# Mutating an antibody Fv against Digenea dynein light chain

The target is dynein light chain from Digenea.

Target sequence: MDEPETARIKSTDMSESMQSIAVDCCAAACERFKEERDIAKYIKNEFDKRYGGTWQCVVGKNFGCYVTHKKNHFIYFHLYLNAVLLYQADEKQQQQEHRQQHEQF

Starting Fv: VH: QVQLQQSGPRLVRPSQTLSLTCAISGDSISSGINILSWIRQSPSRGLEWLGRTLTSRLQTNKYAVSVESRITVNPDTSRNQFTLQLNSVTPEDTALYYCARIVISLDDPPPRFYWGQGTLVTVSS VL: QSALTQPASVSGSPGQSITISCTGTSSDPGYILYFHWYQQHPDKAPKVLLYEDSNRPSGVSSRFSGSKSGNTASLTISGLQAEDQADYHCQSQGSDNRRVFGGGTKLTVL

Structure prediction before any mutation:
């Protein structure tokens, strides 16, 4: 049995316990599934169940990402050969941006 | 069923290193996400969180600012235990030392919490 | 960075509700992510009462509840009982995942 690989966190605003759950969910998914879509579905479903709301997850090898997300509900990390984006969208961010533009008048 | 058993010296001389061990029985330190912490308690300062390590693939250690330059907390998965080392102790490090464990299972969302029995360590000449 | 202030003592009679406050001071707005609460009887290790502001571990009575507003957390004990006489500690968990304990509150059941 090889030594466990450590995740490389690229960007996040999650608490450390949430980050730990995200990376370990990914490890569990990689042991059960080969396809990136199935890995992403597993991680998303576990986060929906554990934290509520509607989570989005993308798994791939090499991609850029930029998303608008709820505060404390975003992580982008690498584990094994997978890059993982996991977040909840922030619907209120659009409303705040529209208000700021109006107030600048 | 799950128990945390502490061991280590009860008397340490100033300037030496305080070393304590927390052994886990009834469960594997490698099962789930484990947050492995040391806390101490004294009449003058109350409870102090000293630091912790993780068994997660997100491996990081965090320490209280007050001891950050002197402390190390390490897991020892092969012996199902974790350790505290506190260097350059002074009489102000005299306290009741506790180990604590938080287990987060991917199958069972509620975390489980465990504390050791406590070890009173005196730092004195 | 954050210091926590709790009252040194609080008292109540059996059947009453009491609330223990815990206020953090922080130079960074939003630094404190969570408050945790611990109960400690004499000569015993602390026991987690509430984690992440308001969650009860298995085996903790629903008489214990928690809330947070800004940098202030509150522990409420309803239906006060003799066995609730103990020390109560709040702990903050910051965005850097460092934790700090408050000074503790001694609850006396009259």
């Amino acid at each position: 049995m090889d030594e466990p690989e450590t995740a490389r966190i690229k960007s996040t605003d999650m608490s450390e316990s949430m980050q730990s759950i995200a990376v370990d969910c990914c490890a569990a998914a990689c042991e059960r599934f080969k396809e990136e879509r199935d890995i992403a579905k597993y991680i998303k479903n576990e986060f929906d169940k554990r934290y509520g709301g509607t989570w989005q997850c993308v798994v791939g090898k090499n991609f850029g990402c930029y998303v608008t997300h709820k505060k404390n509900h975003f992580i982008y990390f690498h584990l094994y050969l997978n890059a993982v984006l996991l977040y909840q969208a922030d619907e209120k961010q659009q409303q705040q941006e529209h208000r700021q533009q109006h107030e600048q008048f | 069923q799950v128990q945390l058993q502490q061991s280590g010296p009860r008397l340490v001389r100033p300037s030496q290193t305080l070393s304590l061990t927390c052994a886990i029985s009834g469960d594997s330190i490698s099962s789930g996400i484990n947050i492995l912490s040391w806390i101490r308690q004294s009449p003058s300062r109350g409870l102090e969180w000293l630091g912790r390590t993780l068994t997660s693939r997100l491996q990081t250690n965090k320490y209280a600012v007050s001891v950050e330059s002197r402390i190390t907390v390490n897991p020892d998965t092969s012996r199902n235990q974790f350790t505290l080392q506190l260097n350059s102790v002074t009489p102000e490090d005299t306290a009741l030392y506790y180990c604590a464990r938080i287990v987060i299972s991917l199958d069972d969302p509620p975390p489980r919490f465990y504390w050791g029995q406590g070890t009173l360590v005196t730092v004195s000449s | 960075q954050s210091a926590l202030t709790q009252p040194a003592s609080v008292s109540g009679s059996p059947g009453q509700s009491i609330t223990i406050s815990c206020t953090g001071t922080s130079s960074d707005p939003g630094y404190i992510l969570y408050f945790h609460w611990y109960q400690q009887h004499p000569d015993k290790a602390p026991k987690v009462l509430l984690y992440e502001d308001s969650n009860r571990p298995s085996g903790v009575s629903s008489r214990f509840s928690g809330s947070k507003s800004g940098n202030t957390a509150s522990l409420t004990i309803s239906g006060l009982q003799a066995e609730d006489q103990a020390d109560y500690h709040c702990q903050s968990q910051g965005s850097d995942n460092r934790r700090v304990f408050g000074g503790g509150t001694k609850l006396t059941v009259l």

None of these binders has been made or tested; structures and binding effects alike are predictions.

## H:P109R

In silico, the affinity of H:P109R is on par with that of the starting design. (H: and L: mark the binder's heavy and light chains, each numbered sequentially; target residues have no prefix.) In CDR-H3, H:P109 only grazes R50, and the arginine finds no lasting partner. Elsewhere, H:L58 gains contact with E16 and H:L106 loses C25. The starting design remains the incumbent, the best so far.

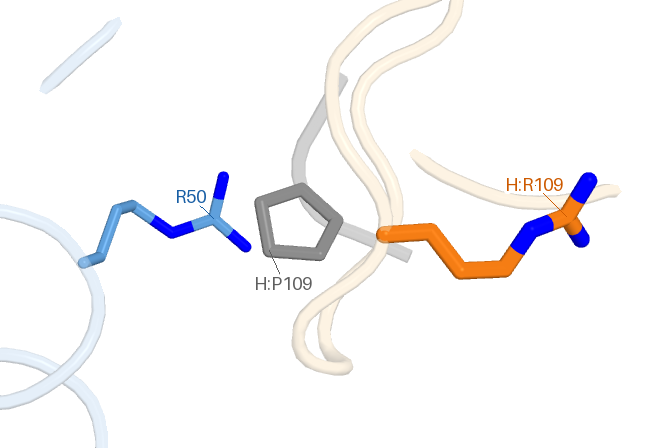
H:P109R near target R50, with the old side chain gray, the new one orange and the target blue. The close-ups each come from a single predicted structure, whose polar contacts are dashed; the text counts only contacts that most of the models share.

## H:L58F

With H:L58F, the binder is predicted to bind less avidly. This CDR-H2 leucine rests against I9, Q19 and S20. The mutant cannot be placed reliably on the target, so its contacts are unknown, but a rigid aromatic ring may fit poorly in the leucine's space. The leucine stays.

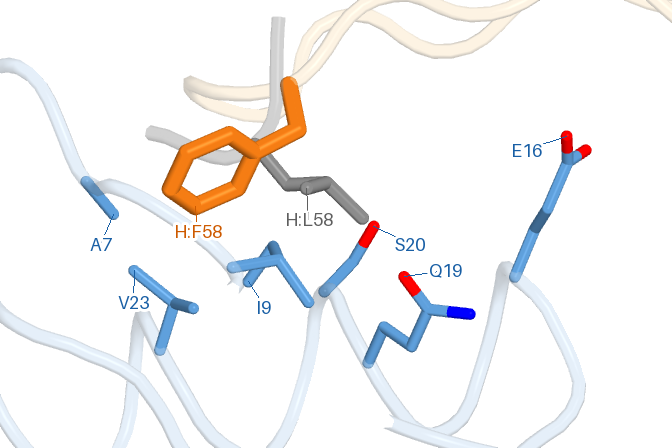
H:L58F with target A7, I9, E16, Q19, S20 and V23.

## H:R57Y, H:L58F and H:L106G

For H:R57Y, H:L58F and H:L106G together, the computed consequence is weaker binding. In CDR-H2, H:R57 lies against V23 and A27 and hydrogen-bonds with E5, A7, D24 and Y80. In CDR-H3, H:L106 covers D24 and C25 with a side chain that glycine lacks. No dependable pose emerges. H:L58F is unfavorable alone and could account for the decline, so the other mutations cannot be judged. The set is dropped.

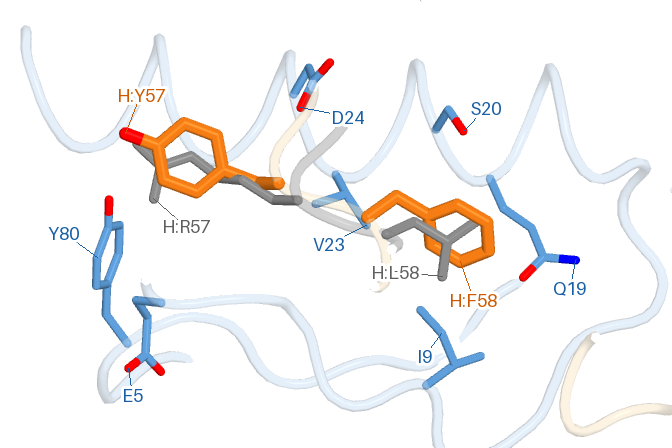
H:R57Y and H:L58F with target E5, I9, Q19, S20, V23, D24 and Y80.

## H:R57Y and H:P110N

The modelled grip of the H:R57Y, H:P110N mutant is tighter than before. The tyrosine keeps the main-chain hydrogen bonds to A7 and D24, as well as a bond to Y80. It gives up the arginine's bond to the E5 backbone and lies against E5, V23, D24 and A27, a partly nonpolar surface that plausibly suits a ring. Position H:110 in CDR-H3 has no persistent target contact with either side chain, while nearby H:L106 picks up I21. Removing a proline might let that loop settle differently, so either mutation could be responsible. Both enter the incumbent.

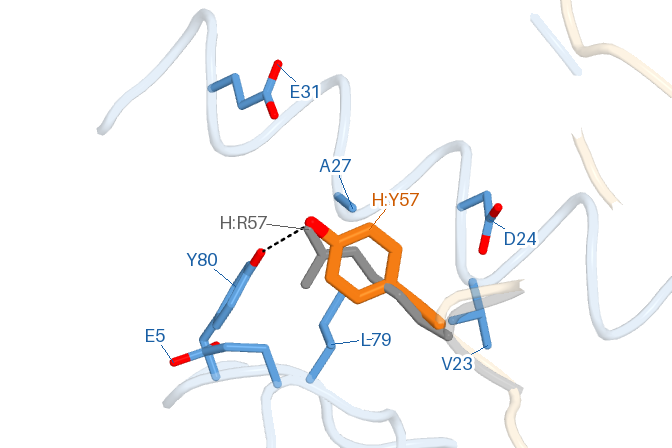
H:R57Y with target E5, V23, D24, A27, E31, L79 and Y80.

## H:R52N

The computed affinity of H:R52N is about level with the incumbent's. In CDR-H2, H:R52 leans on E16 and forms a salt bridge with it, whereas the shorter, neutral asparagine holds no stable contact. This salt bridge appears dispensable, but the mutation brings no gain and is not kept.

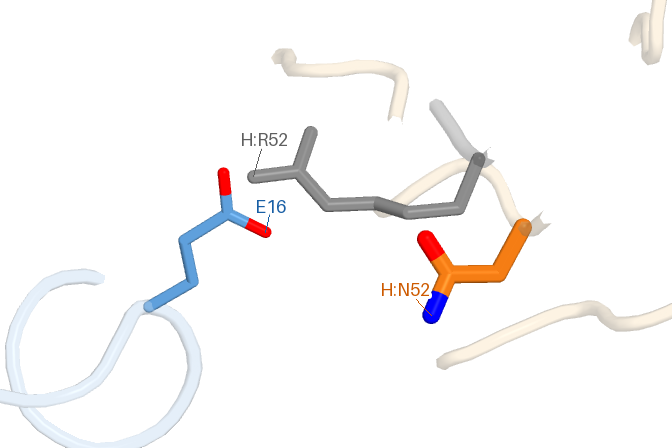
H:R52N with target E16.

## H:S105R

With H:S105R, the binder is expected to bind far more avidly. The main chain of H:S105 in CDR-H3 hydrogen-bonds to R50. The arginine only brushes that residue, but the main chains of H:L106 and H:D108 now bond to it. The benefit may therefore be indirect, through the way the loop presents its backbone; the arginine's own contacts do not explain so large a gain. This mutant becomes the incumbent.

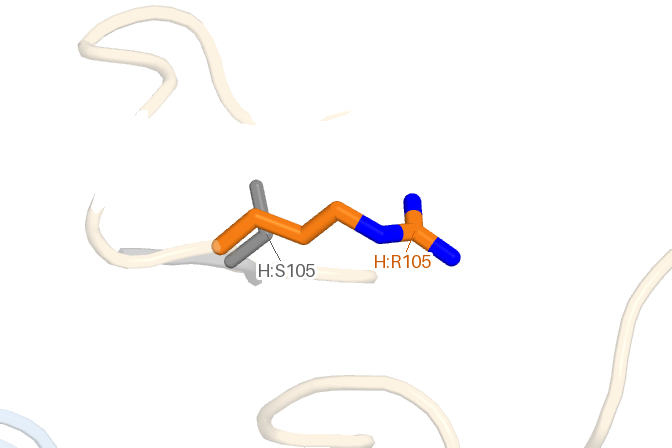
H:S105R, with no target residue near enough to be drawn.

## H:Q59G, L:I32T and L:R98K

The predicted consequence of H:Q59G, L:I32T and L:R98K is improved binding. Glycine at H:59 in CDR-H2 gives up most of the glutamine's contact with T6. Threonine at L:32 in CDR-L1 skims N72, where isoleucine had no regular partner, and L:98 in CDR-L3 stays unengaged.

The larger changes lie elsewhere. H:S56 gains a hydrogen bond to D24, and L:Y34 bonds to the D13 backbone and settles against M14. Meanwhile H:L106 loses D24 and R50, and L:Y31 loses its bond to N72. This suggests a modest reseating of the interface that cannot be assigned to any one mutation. All three are carried forward.

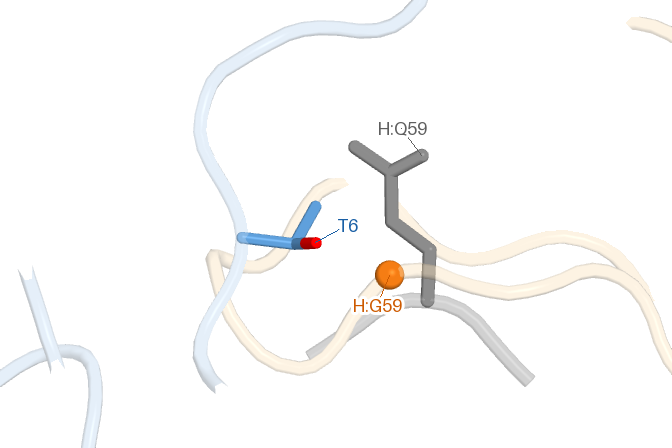
H:Q59G with target T6.

## H:I33K and L:E52Y

The H:I33K, L:E52Y mutant's predicted grip is far looser than before. H:I33 in CDR-H1 sits against S20, I21 and D24 on a target helix, and L:E52 in CDR-L2 hydrogen-bonds to S15 and S17. The mutant has no trustworthy pose. Lysine may put a charge where nonpolar packing is needed, and tyrosine may be too bulky to replace a carboxylate beside the serines. Either could do the damage, and neither is kept.

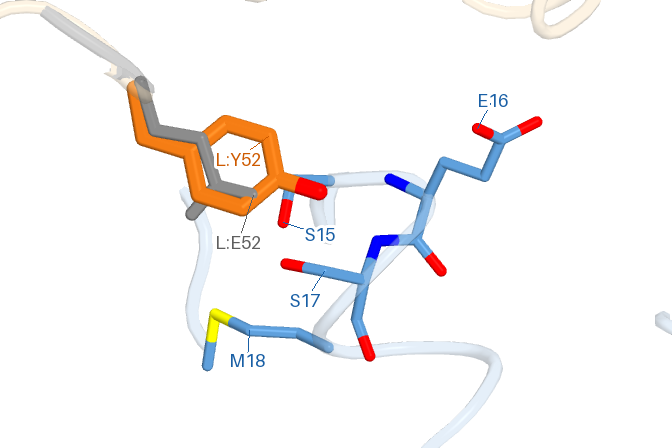
L:E52Y laid onto the incumbent's pose, with target S15, E16, S17 and M18.

## H:Y57R

In silico, the H:Y57R reversion roughly matches the incumbent's affinity. Arginine loses the tyrosine's contact with L79, but reaches P4 and bonds to the E5 backbone. Both residues cover V23, D24 and A27 and hydrogen-bond with A7, D24 and Y80. These shared contacts seem to matter more than the ring, which cautions against crediting the earlier gain to H:R57Y alone. The tyrosine stays.

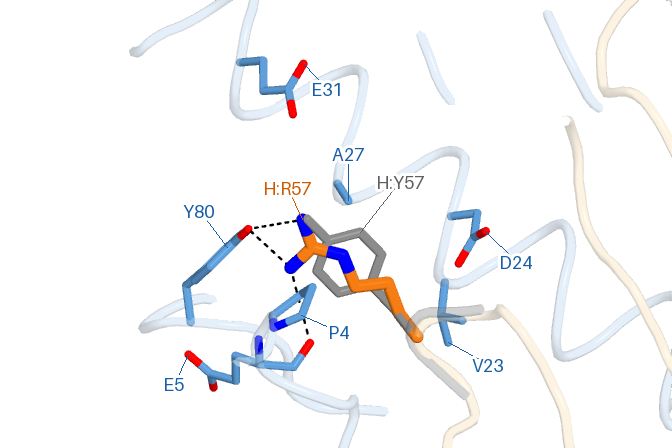
H:Y57R with target P4, E5, V23, D24, A27, E31 and Y80.

## H:S56G

With H:S56G, the binder is predicted to bind much as before. The CDR-H2 serine hydrogen-bonds to D24, while glycine, lacking a hydroxyl, makes only glancing contact. The bond looks expendable, perhaps because H:Y57 also holds D24. The incumbent is unchanged.

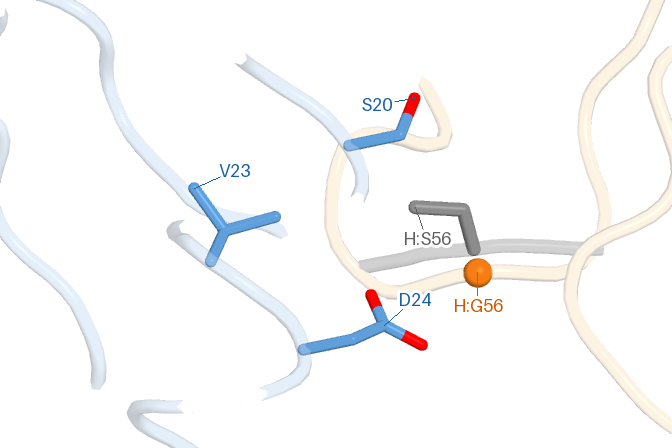
H:S56G with target S20, V23 and D24.

## L:Y34I and L:Q93L

For L:Y34I with L:Q93L, the modelled result is that binding worsens. In CDR-L1, L:Y34 hydrogen-bonds to N72 and the backbones of D13 and S15. Isoleucine still touches S15 and N72 but loses these bonds and the packing against M14. In CDR-L3, leucine replaces the L:Q93 hydrogen bond to E16 with simple contact against S15 and E16.

L:E52 also loses its bond to S17, and new contacts from H:R52 to E16 and from L:T32 and L:K68 to N72 apparently do not compensate. The cost could come from losing the ring or from placing a nonpolar group beside a carboxylate. Both mutations are dropped.

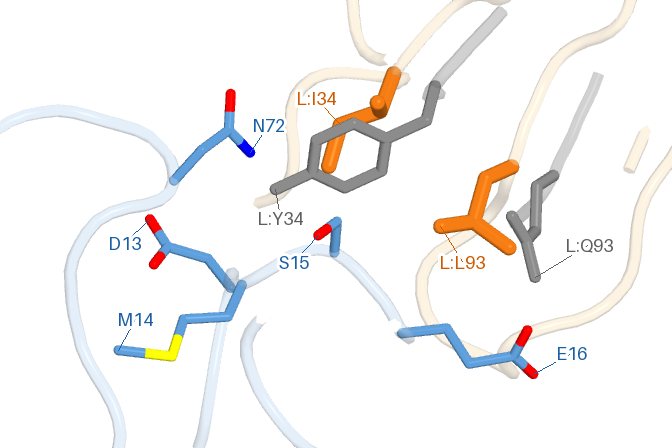
L:Y34I and L:Q93L with target D13, M14, S15, E16 and N72.

## H:S56G, H:Y57R and H:L58I

The computed grip of the H:S56G, H:Y57R, H:L58I mutant is much looser than the incumbent's. Positions H:56 and H:57 both let go of D24, and L:R99 loses its salt bridge to E16, although H:L54 gains contact with E16 and H:L106 with D24. The isoleucine keeps the leucine's partners and adds V23.

Since the first two mutations are each neutral alone, the isoleucine is a suspect: its branch close to the backbone may displace the loop. Alternatively, changes tolerated separately may together undo the hold on D24. The incumbent stands.

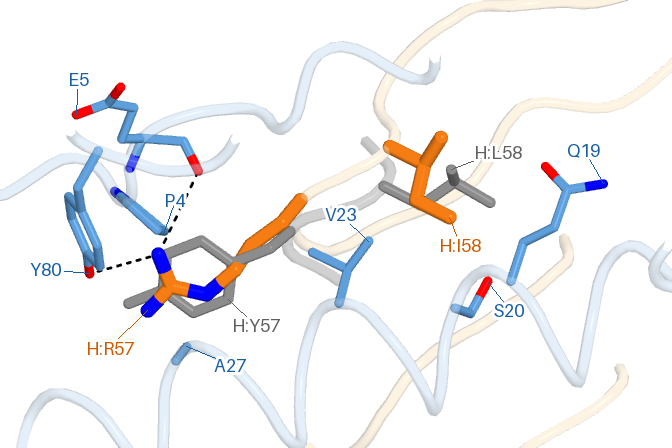
H:Y57R and H:L58I with target P4, E5, Q19, S20, V23, A27 and Y80.

## H:L58H, H:I104E and L:E52Q

In silico, affinity declines sharply with H:L58H, H:I104E and L:E52Q. In the incumbent, H:L58 meets I9, Q19 and S20, H:I104 in CDR-H3 meets S17 and I21, and L:E52 bonds to S15 and S17. The mutant's placement is too uncertain to read contacts from. Polar or charged groups probably suit the two aliphatic sites poorly, and glutamine is a weaker hydrogen-bond acceptor than glutamate, but the effects cannot be separated. None is kept.

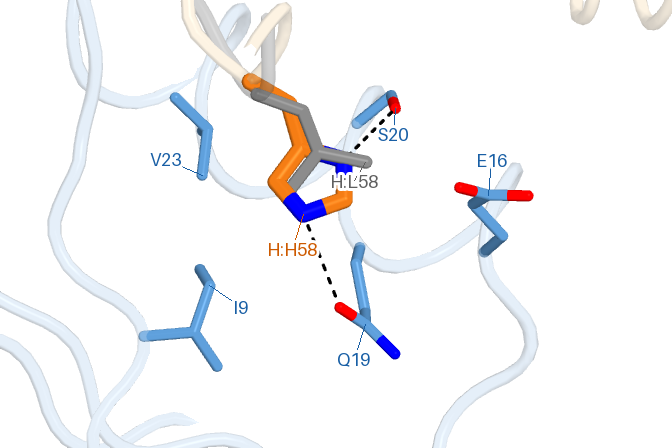
H:L58H with target I9, E16, Q19, S20 and V23.

## L:Y34F

With L:Y34F, the modelled binder holds the target about as avidly as before. Phenylalanine loses the hydrogen bonds to D13, S15 and N72 but still lies against M14, S15 and N72, and the H:L106 backbone regains R50. The hydroxyl thus seems optional. The earlier decline with L:Y34I and L:Q93L more likely reflects the missing ring, the change at L:93, or both. The tyrosine is retained.

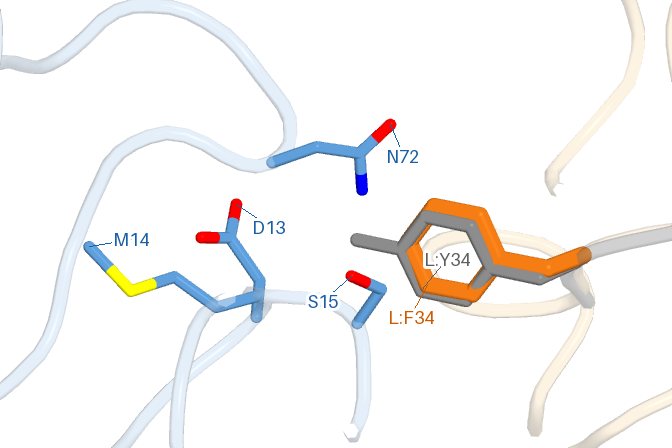
L:Y34F with target D13, M14, S15 and N72.

## H:S56K, H:Y57R and L:Q93L

The predicted consequence of H:S56K, H:Y57R and L:Q93L is much weaker binding. Lysine scarcely reaches D24, the serine's former partner. Arginine forms a salt bridge with D24 and keeps A7 and V23, but the main-chain bond to D24, the bond to Y80 and the rest of the tyrosine's packing disappear. Leucine at L:93 loses the bond to E16, though H:I35 gains contact there.

Because H:Y57R is neutral alone, crowding by the lysine, the loss of the glutamine, or their combination with the arginine is the likelier cause. The mutant is dropped.

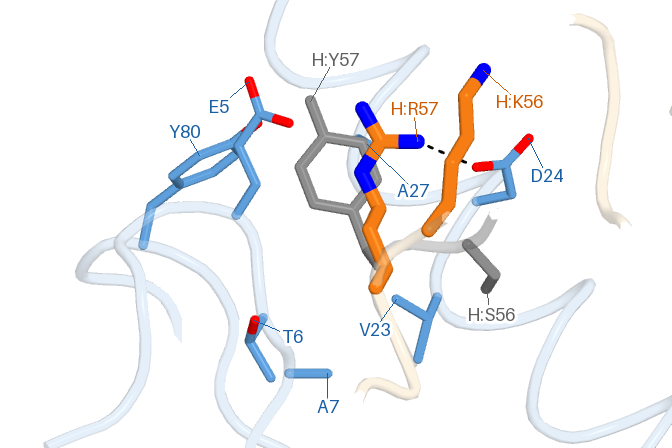
H:Y57R and H:S56K with target E5, T6, A7, V23, D24, A27 and Y80.

## The resulting Fv

The best design overall carries H:R57Y, H:Q59G, H:S105R, H:P110N, L:I32T and L:R98K. It is predicted to bind far better than the starting Fv, with a confidently modelled interface.

Final Fv: VH: QVQLQQSGPRLVRPSQTLSLTCAISGDSISSGINILSWIRQSPSRGLEWLGRTLTSYLGTNKYAVSVESRITVNPDTSRNQFTLQLNSVTPEDTALYYCARIVIRLDDPNPRFYWGQGTLVTVSS VL: QSALTQPASVSGSPGQSITISCTGTSSDPGYTLYFHWYQQHPDKAPKVLLYEDSNRPSGVSSRFSGSKSGNTASLTISGLQAEDQADYHCQSQGSDNKRVFGGGTKLTVL

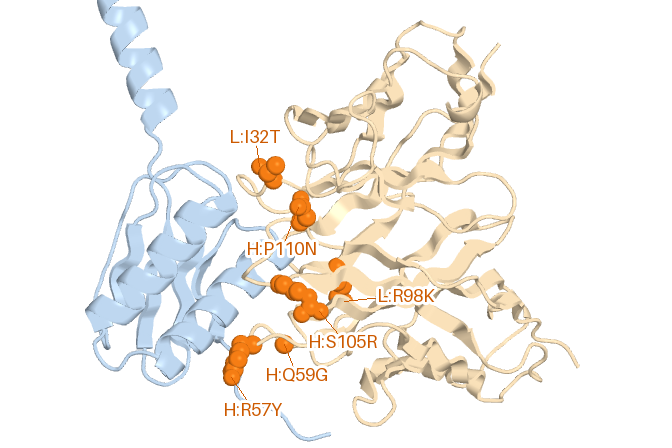
The whole final complex, with the target pale blue, the binder pale orange and side chains that differ from the start as orange spheres.

## What this target wants from a binder

The predictions favor aliphatic side chains along the target helix around S20 and I21, supplied by H:I33, H:L58, H:I104 and H:L106. Leucine is the preferred residue at H:58, where every mutant with a replacement fares worse, although only phenylalanine is tried alone. Beside it, H:57 accepts tyrosine or arginine, ideally covering V23 and A27 while bonding with A7, D24 and Y80, and H:56 works with a small residue, serine or glycine. Arginine at H:105 gives the only gain traced to a single mutation, possibly by helping the CDR-H3 backbone engage R50.

Around target residues D13 to S17, the favored light chain offers an aromatic ring at L:34 and polar partners at L:E52 and L:Q93, though evidence for the latter two comes only from combined mutations. E16 also pairs with L:R99 and H:R52, and the H:R52 salt bridge can be lost at little predicted cost.

The predictions argue against combinations that put charge into the aliphatic patch, replace the light chain's polar contacts with bulky or nonpolar groups, or alter CDR-H2 so that its backbone releases D24.